# Shaping a minibinder against a hydrogenase expression/formation protein

The surface covered by this binder lay on a hydrogenase expression/formation protein from Zoogloea. It comprised a helix rich in arginine, a second helical stretch where valines sat between acidic side chains, and a loop leading into a tryptophan. The binder, 93 residues long, met this surface with four strands and their loops.

Target sequence: MTLQFAPPQSSLDKLDAALRRLVERHGFVRVADAAAFEAGEGFVLLLLTDDPQRSPESLDVAVVLPEALKVLGLPARCFAADSMHSPGLGKRYGVNRYPAVVALRDGAYLGTFSGILDWMPFVTELRRLAEAAPSRPPISIASQDVRSCS

Starting binder sequence: MSQEEIIREALRRAREELRRRGIDIDLDPDGETVDIRRYKGFAIVDVSTDHPDVEFLTVAIERSGPKVTVHVYDEDRALAEIPIDLEEVEAEQ

A model of the two together, with the target as the first chain:
Amino acid sequence: MTLQFAPPQSSLDKLDAALRRLVERHGFVRVADAAAFEAGEGFVLLLLTDDPQRSPESLDVAVVLPEALKVLGLPARCFAADSMHSPGLGKRYGVNRYPAVVALRDGAYLGTFSGILDWMPFVTELRRLAEAAPSRPPISIASQDVRSCS
Amino acid sequence: MSQEEIIREALRRAREELRRRGIDIDLDPDGETVDIRRYKGFAIVDVSTDHPDVEFLTVAIERSGPKVTVHVYDEDRALAEIPIDLEEVEAEQ
């Protein structure tokens, strides 16, 4: 019997299912090419994730984020990246800890929060990002090592 | 109500709702098939099952004041969204 459900990497299968749910049920768009990603117009949230073996909180943020947006009544264009694409996007926005939510407005960086928070701080952080003024993303320490002579 | 009491009530109601859909899965919060991750104000419950109609069952339990919302997912399918009013539950003693 050939089982299409055989789990060679069950943590990555769980992440894939969580991201598919974001797409199918919550209107998220998966990022298929980190280098080509452009947020475009409007208020944007970009969810960056990692393999749940290293980042079990990635599964939890993927469940909580859309529910928090519903409670806030917060219109956002939402994107999500799996563990393969998140590092490239993370480098662009100064993110080196996953999960993370990056907020943008009209392509300009507003801010990031990383990790999982309790419910009220999670909701509060999303509102703060929606009201934030554009700023420059922080410089990633890892990306500086690559570019600098040090 | 304590978060533990809320989780138990939420899982009881989730099981009842799944049964109405013809899906009988044990959601015992103390059982080995249930893995609960607790945060203040919400919990995520992963359920292991060999039920033929379920792939990856997740129950998310979120609280806003006296209102709790229980979300039941099978993989990317939303099977149920169950509201609980804690004031009504507590009034029943």

Every structure and effect described here came from computational prediction, not from measurement. Each step applied one or two mutations to the parent, meaning the best design up to that point, and compared the variant with it.

## 1. Gly41Asn + Glu62Leu

Binder Gly41, in a loop, only grazed target Trp119. Binder Glu62, on the third strand, sat close to another negative charge, target Glu67.

The pair was predicted to be beneficial, and the variant became the parent. Asn41 hydrogen bonded to target Asp118 through both backbone and side chain, while Leu62 rested against Glu67 and Trp119. Removing charge repulsion and adding these contacts probably outweighed the loss of backbone hydrogen bonds from binder Lys40 and Glu75, although neither mutation was tested alone.

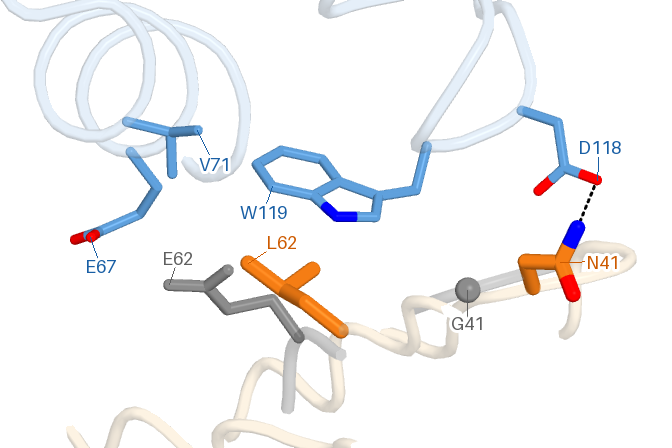
Gly41Asn + Glu62Leu, with old side chains in gray, new ones in orange, and target Glu67, Val71, Asp118 and Trp119 in blue. Only one of the repeated predictions is pictured each time, with dashes for its possible hydrogen bonds; only those that persist from model to model count as bonds in the text.

## 2. Arg37Val

On the binder's first strand, Arg37 lay against target Asp60 and formed a salt bridge with it.

Predicted affinity fell sharply, and the parent was kept. The variant could not be placed reliably on the target, so its contacts were unknown. A short, uncharged valine cannot pair with a carboxylate, which suggested that the salt bridge mattered.

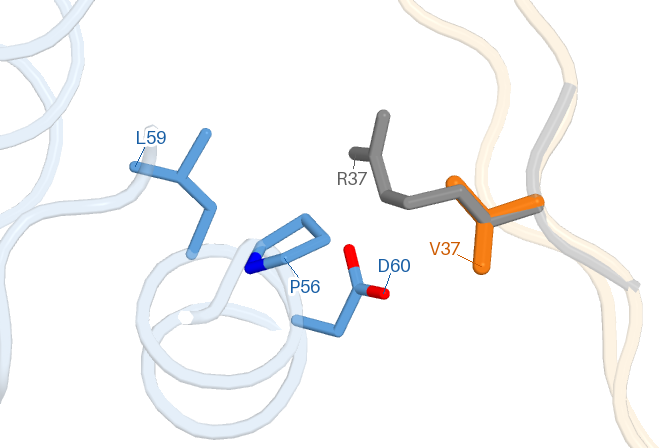
Arg37Val laid onto the parent's pose, beside target Pro56, Leu59 and Asp60.

## 3. Phe56Arg + Arg63Val

The binder's loop residue Phe56 leaned on target Lys14, while Arg63, on the third strand, made marginal contact with target Trp119.

This variant scored far below the parent and was set aside. Its position on the target was uncertain. Replacing an aromatic ring with a positive charge beside a lysine may have been costly, but the valine could also have contributed.

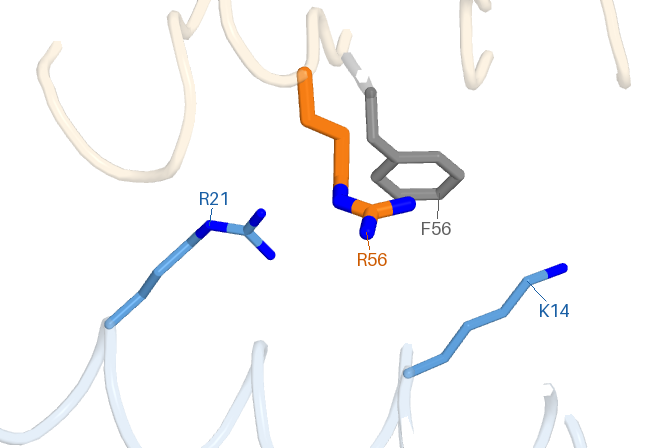
Phe56Arg with target Lys14 and Arg21.

## 4. Lys40Tyr

Lys40, in the loop between the binder's first two strands, rested against target Asp118.

The predicted effect was negative, so lysine stayed. No dependable model of the complex emerged. A flexible, positive side chain may simply have suited the acidic neighbor better than a bulky ring did.

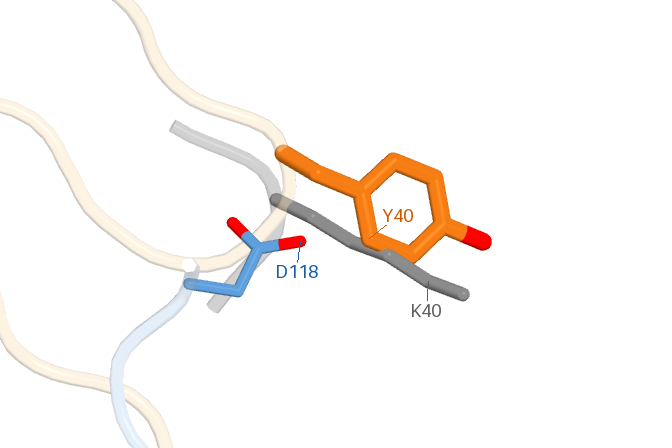
Lys40Tyr beside target Asp118.

## 5. Ser64Gln + Glu75Ala

Binder Ser64, on the third strand, brushed target Trp119 and Met120. The binder's loop residue Glu75 contacted target Ala17 and formed a salt bridge with Arg20.

Predicted affinity rose, and both mutations were carried forward. Gln64 made only light contact with target Val71, Trp119 and Met120, and the Ala75 backbone hydrogen bonded to target Arg21. Binder Asp76 packed and paired with Arg20, perhaps compensating for the missing glutamate. The gain could not be assigned to either mutation alone.

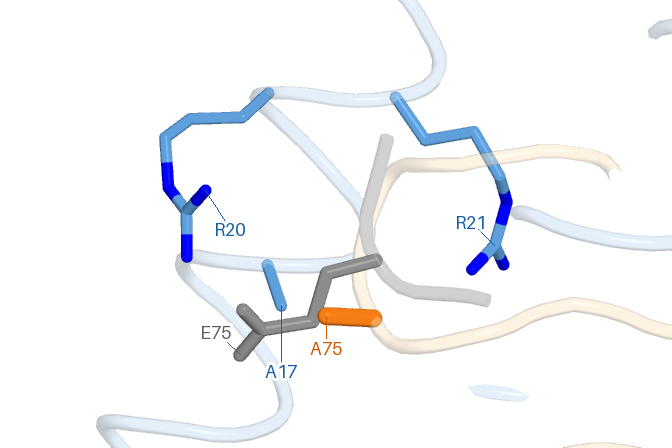
Glu75Ala with target Ala17, Arg20 and Arg21.

## 6. His71Arg

His71, on the binder's fourth strand, sat against target Glu67 and hydrogen bonded to it.

The mutation was predicted to be deleterious and was dropped. Arg71 formed a salt bridge with Glu67, but also brought its charge close to target Lys70. That repulsion may have outweighed the attraction, since a new charge feels all its neighbors as well as its partner.

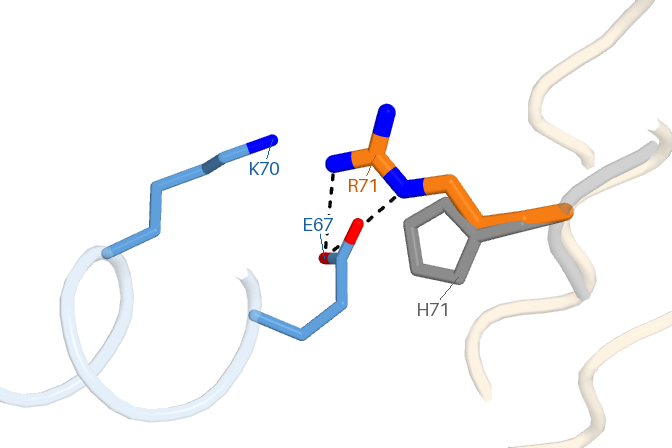
His71Arg with target Glu67 and Lys70.

## 7. Ala75Gly + Ala78Pro

Both alanines lay in a binder loop. Ala75 made a backbone hydrogen bond to target Arg21, and Ala78 touched target Arg25.

The predicted effect was strongly negative, leaving the parent in place. Gly75 retained only a glancing contact with Arg21, whereas Pro78 still met Arg25. Glycine loosens a backbone and proline restricts it, so either could have disturbed the loop's shape.

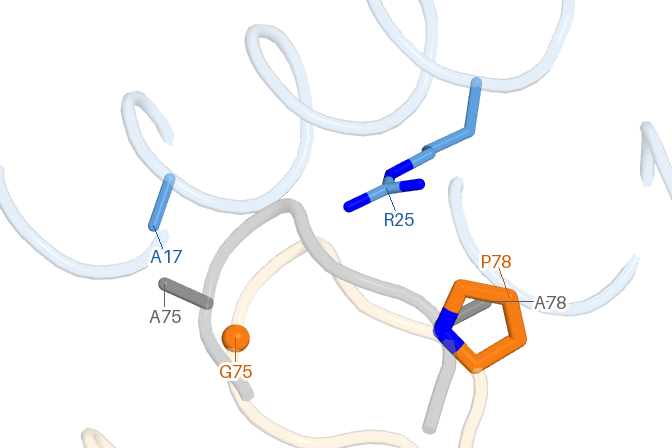
Ala75Gly + Ala78Pro with target Ala17 and Arg25.

## 8. Lys40Arg

This step exchanged one positive side chain for another at binder position 40, where lysine contacted target Asp118.

The change was predicted to be neutral, and the parent retained lysine. Arg40 added a salt bridge and a backbone hydrogen bond to Asp118, while binder Phe56 lost contact with target Gln9. The extra polar contacts may have done little more than repay the cost of shedding water.

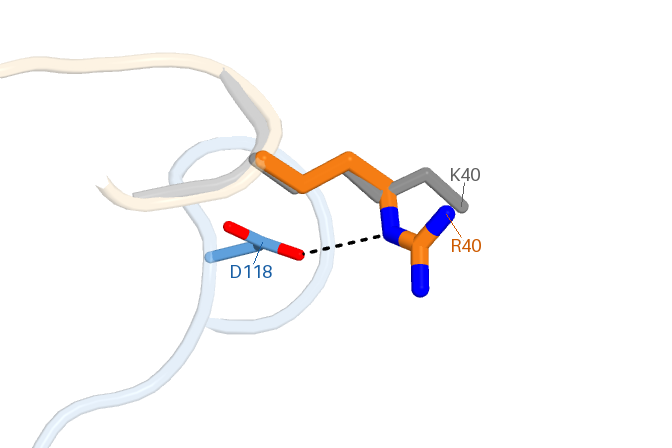
Lys40Arg beside target Asp118.

## 9. Glu55Pro

Glu55, in a binder loop, made only faint contact with target Gln9.

The variant scored below the parent and was not kept. Pro55 skimmed target Phe5. Elsewhere, binder Phe56 came away from target Lys14 and Ala17, and binder Ala78 from target Arg25. Proline probably reshaped the loop, displacing a neighbor that made closer contacts than position 55 itself.

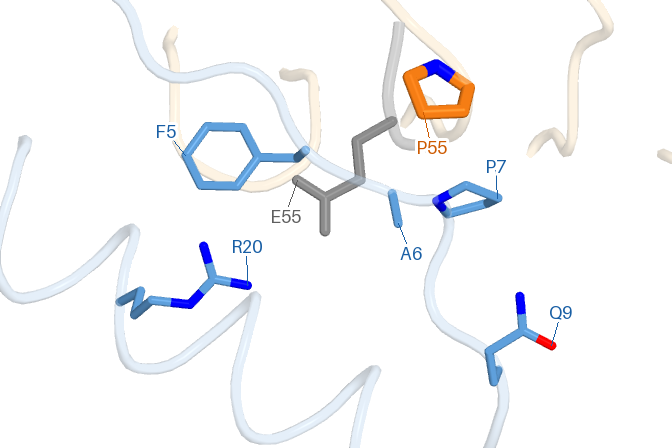
Glu55Pro with target Phe5, Ala6, Pro7, Gln9 and Arg20.

## 10. Lys40His + Phe56Asp

In the parent's loops, Lys40 touched target Asp118, and Phe56 lay across target Gln9, Lys14 and Ala17.

Predicted affinity fell steeply, and neither mutation was retained. His40 stayed against Asp118 and added a backbone hydrogen bond, but Asp56 reached only Lys14. Lost aromatic packing was a plausible cause, consistent with step 3, although Phe56 was not changed alone in either case.

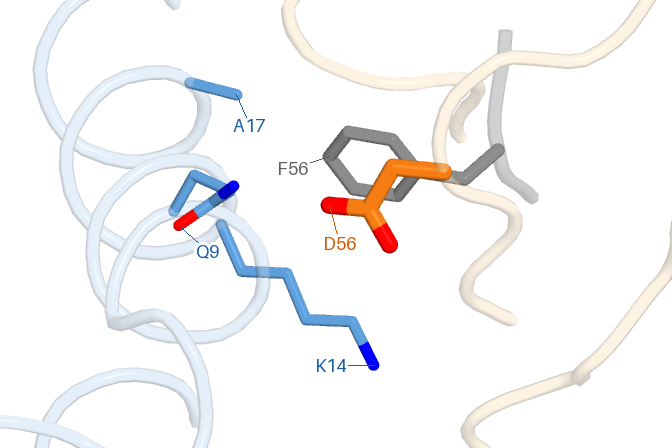
Phe56Asp with target Gln9, Lys14 and Ala17.

## 11. Ala60Leu

From the binder's third strand, the methyl group of Ala60 scarcely reached target Val63.

The variant scored above the parent and replaced it. Leu60 packed against Val63, suggesting that the longer nonpolar side chain filled space over the valine. Other contacts shifted too: binder Glu55 gained a salt bridge with target Arg20, while binder Phe56 and Leu62 lost their packing against target Ala17 and Glu67, respectively.

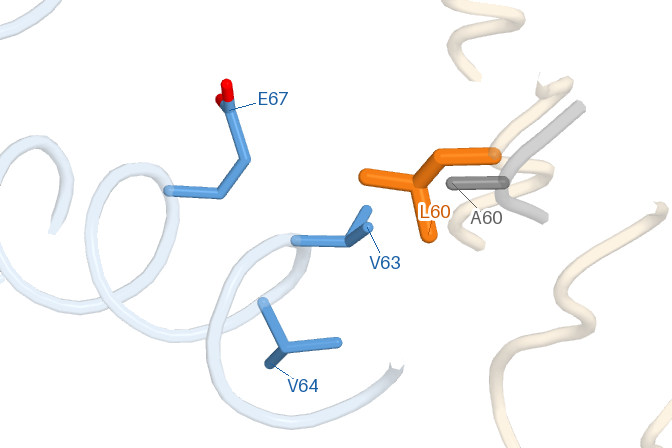
Ala60Leu with target Val63, Val64 and Glu67.

## 12. Arg37Pro

Binder Arg37, on the first strand, still held its packing and salt bridge with target Asp60.

Proline was predicted to be strongly deleterious, and arginine remained. Pro37 hardly contacted Asp60, and binder Phe42 separated from target Trp119. Proline may have distorted the strand, but the large loss with valine as well pointed to a shared cause, removal of the long, positive partner for Asp60.

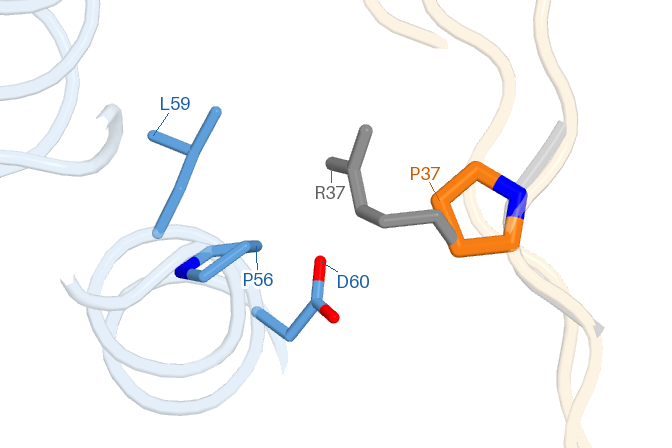
Arg37Pro with target Pro56, Leu59 and Asp60.

## 13. Ala75Gln

The binder's loop residue Ala75 engaged target Arg21 through a backbone hydrogen bond.

The predicted effect was negative, and the parent stood. Gln75 lost that bond and only brushed target Ala17, Arg20 and Arg21. Binder Asp76 also lost its packing against both arginines and its salt bridge with Arg20. Glutamine apparently disrupted existing contacts without supplying useful replacements.

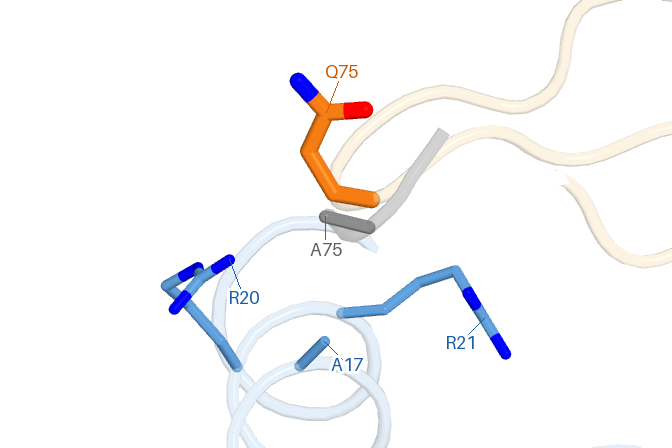
Ala75Gln with target Ala17, Arg20 and Arg21.

## 14. Phe42Trp

Phe42, on the binder's second strand, nestled among target Val64, Ile116, Asp118 and Trp119.

Predicted affinity fell, so phenylalanine was kept. Trp42 preserved those contacts, reached target Asp60 and hydrogen bonded to the backbone of target Leu117. The contacts did not explain the decline, though the larger ring may have fitted with some strain.

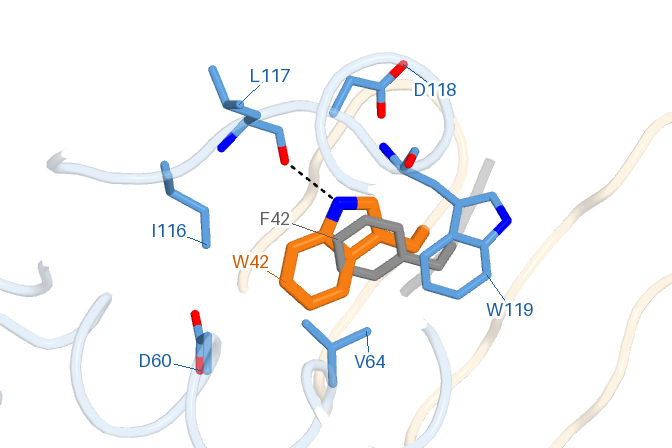
Phe42Trp with target Asp60, Val64, Ile116, Leu117, Asp118 and Trp119.

## 15. Asn41Leu + Ala75Ser

In separate binder loops, Asn41 and Ala75 made backbone hydrogen bonds to target Asp118 and Arg21, respectively.

The pair scored far below the parent and was discarded. Both backbone bonds survived, Leu41 met target Trp119, and Ser75 hydrogen bonded to target Arg20, so the contacts offered no clear explanation. Asparagine tolerates turn conformations that leucine disfavors, which may have mattered, but the serine's effect was not separated.

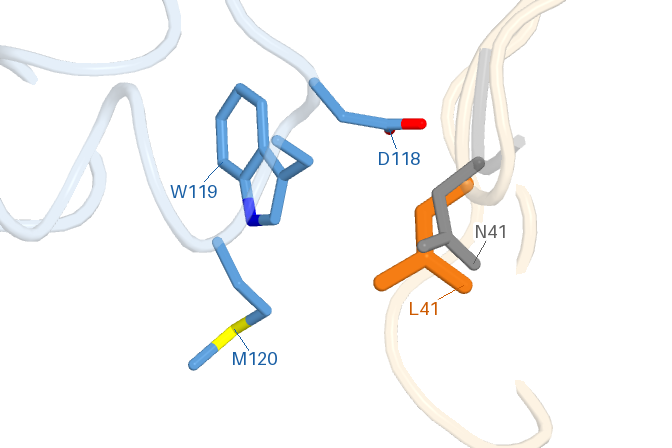
Asn41Leu with target Asp118, Trp119 and Met120.

## 16. Ala75Ile

This step again changed the binder's loop residue Ala75, whose backbone hydrogen bonded to target Arg21.

The predicted effect was positive, and the variant became the parent. Ile75 packed against target Ala17 and Arg20. Binder Phe56 regained Ala17, and both its backbone and binder Thr58 hydrogen bonded to Arg21. Binder Lys40 lost its packing against target Asp118, and binder Asp76 its hold on Arg20. Glutamine had also broken that salt bridge, but isoleucine probably compensated with nonpolar contact along the helix.

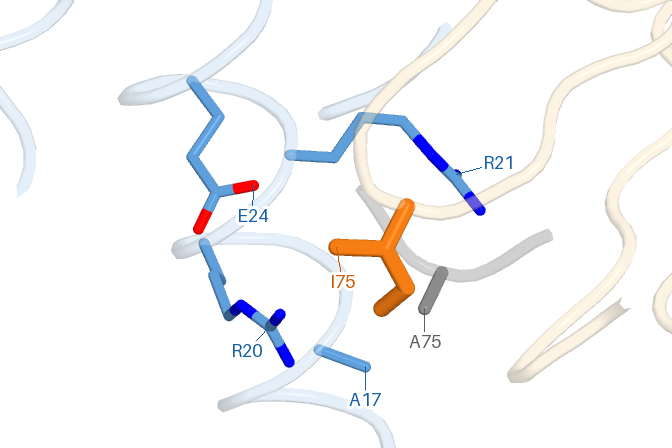
Ala75Ile with target Ala17, Arg20, Arg21 and Glu24.

## The resulting design

The best design of the series came from step 16 and carried Gly41Asn + Ala60Leu + Glu62Leu + Ser64Gln + Glu75Ile relative to the start. Its predicted affinity was far above that of the starting binder, and its interface was modelled with confidence.

Final binder sequence: MSQEEIIREALRRAREELRRRGIDIDLDPDGETVDIRRYKNFAIVDVSTDHPDVEFLTVLILRQGPKVTVHVYDIDRALAEIPIDLEEVEAEQ

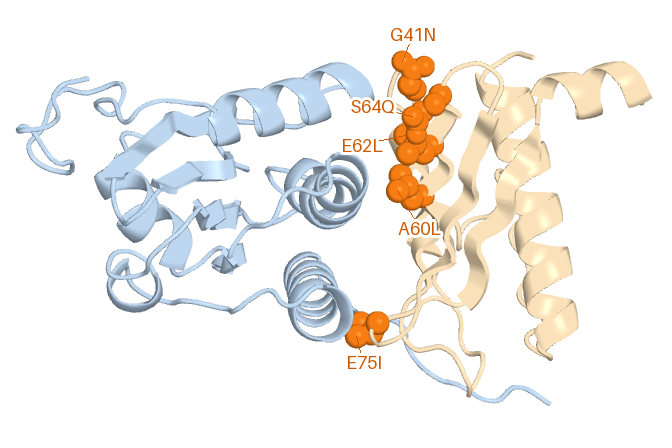
The whole final complex, with the target in pale blue, the binder in pale orange, and side chains that differ from the start as orange spheres.

## What this target wanted from a binder

The predictions favored charged and polar partners for the target's aspartates. Binder Arg37 opposite target Asp60 was the clearest case, since both replacements caused large predicted losses. Binder Tyr39, never varied, also hydrogen bonded there. Near target Asp118, the preferred binder loop carried lysine or arginine at position 40 and asparagine at 41, the latter supported only by paired mutations.

Over target Val63, Val64, Ile116 and Trp119, the models favored nonpolar side chains of fitting size: phenylalanine over tryptophan at binder position 42 and leucine over alanine at 60, alongside Leu62 and the unvaried Ile44. Along the arginine-rich helix, they preferred isoleucine to alanine or glutamine at binder position 75, with Phe56 and Tyr73 supplying aromatic packing. Even this charged helix appeared to offer useful nonpolar surface.

The predictions argued against placing like charges near target Glu67 or Lys70, and every variant that introduced a proline or removed binder Phe56 scored below its parent. Extra hydrogen bonds or salt bridges did not by themselves ensure a gain. The favored binder kept its pairing with target Asp60 and surrounded it with well-fitted nonpolar contacts.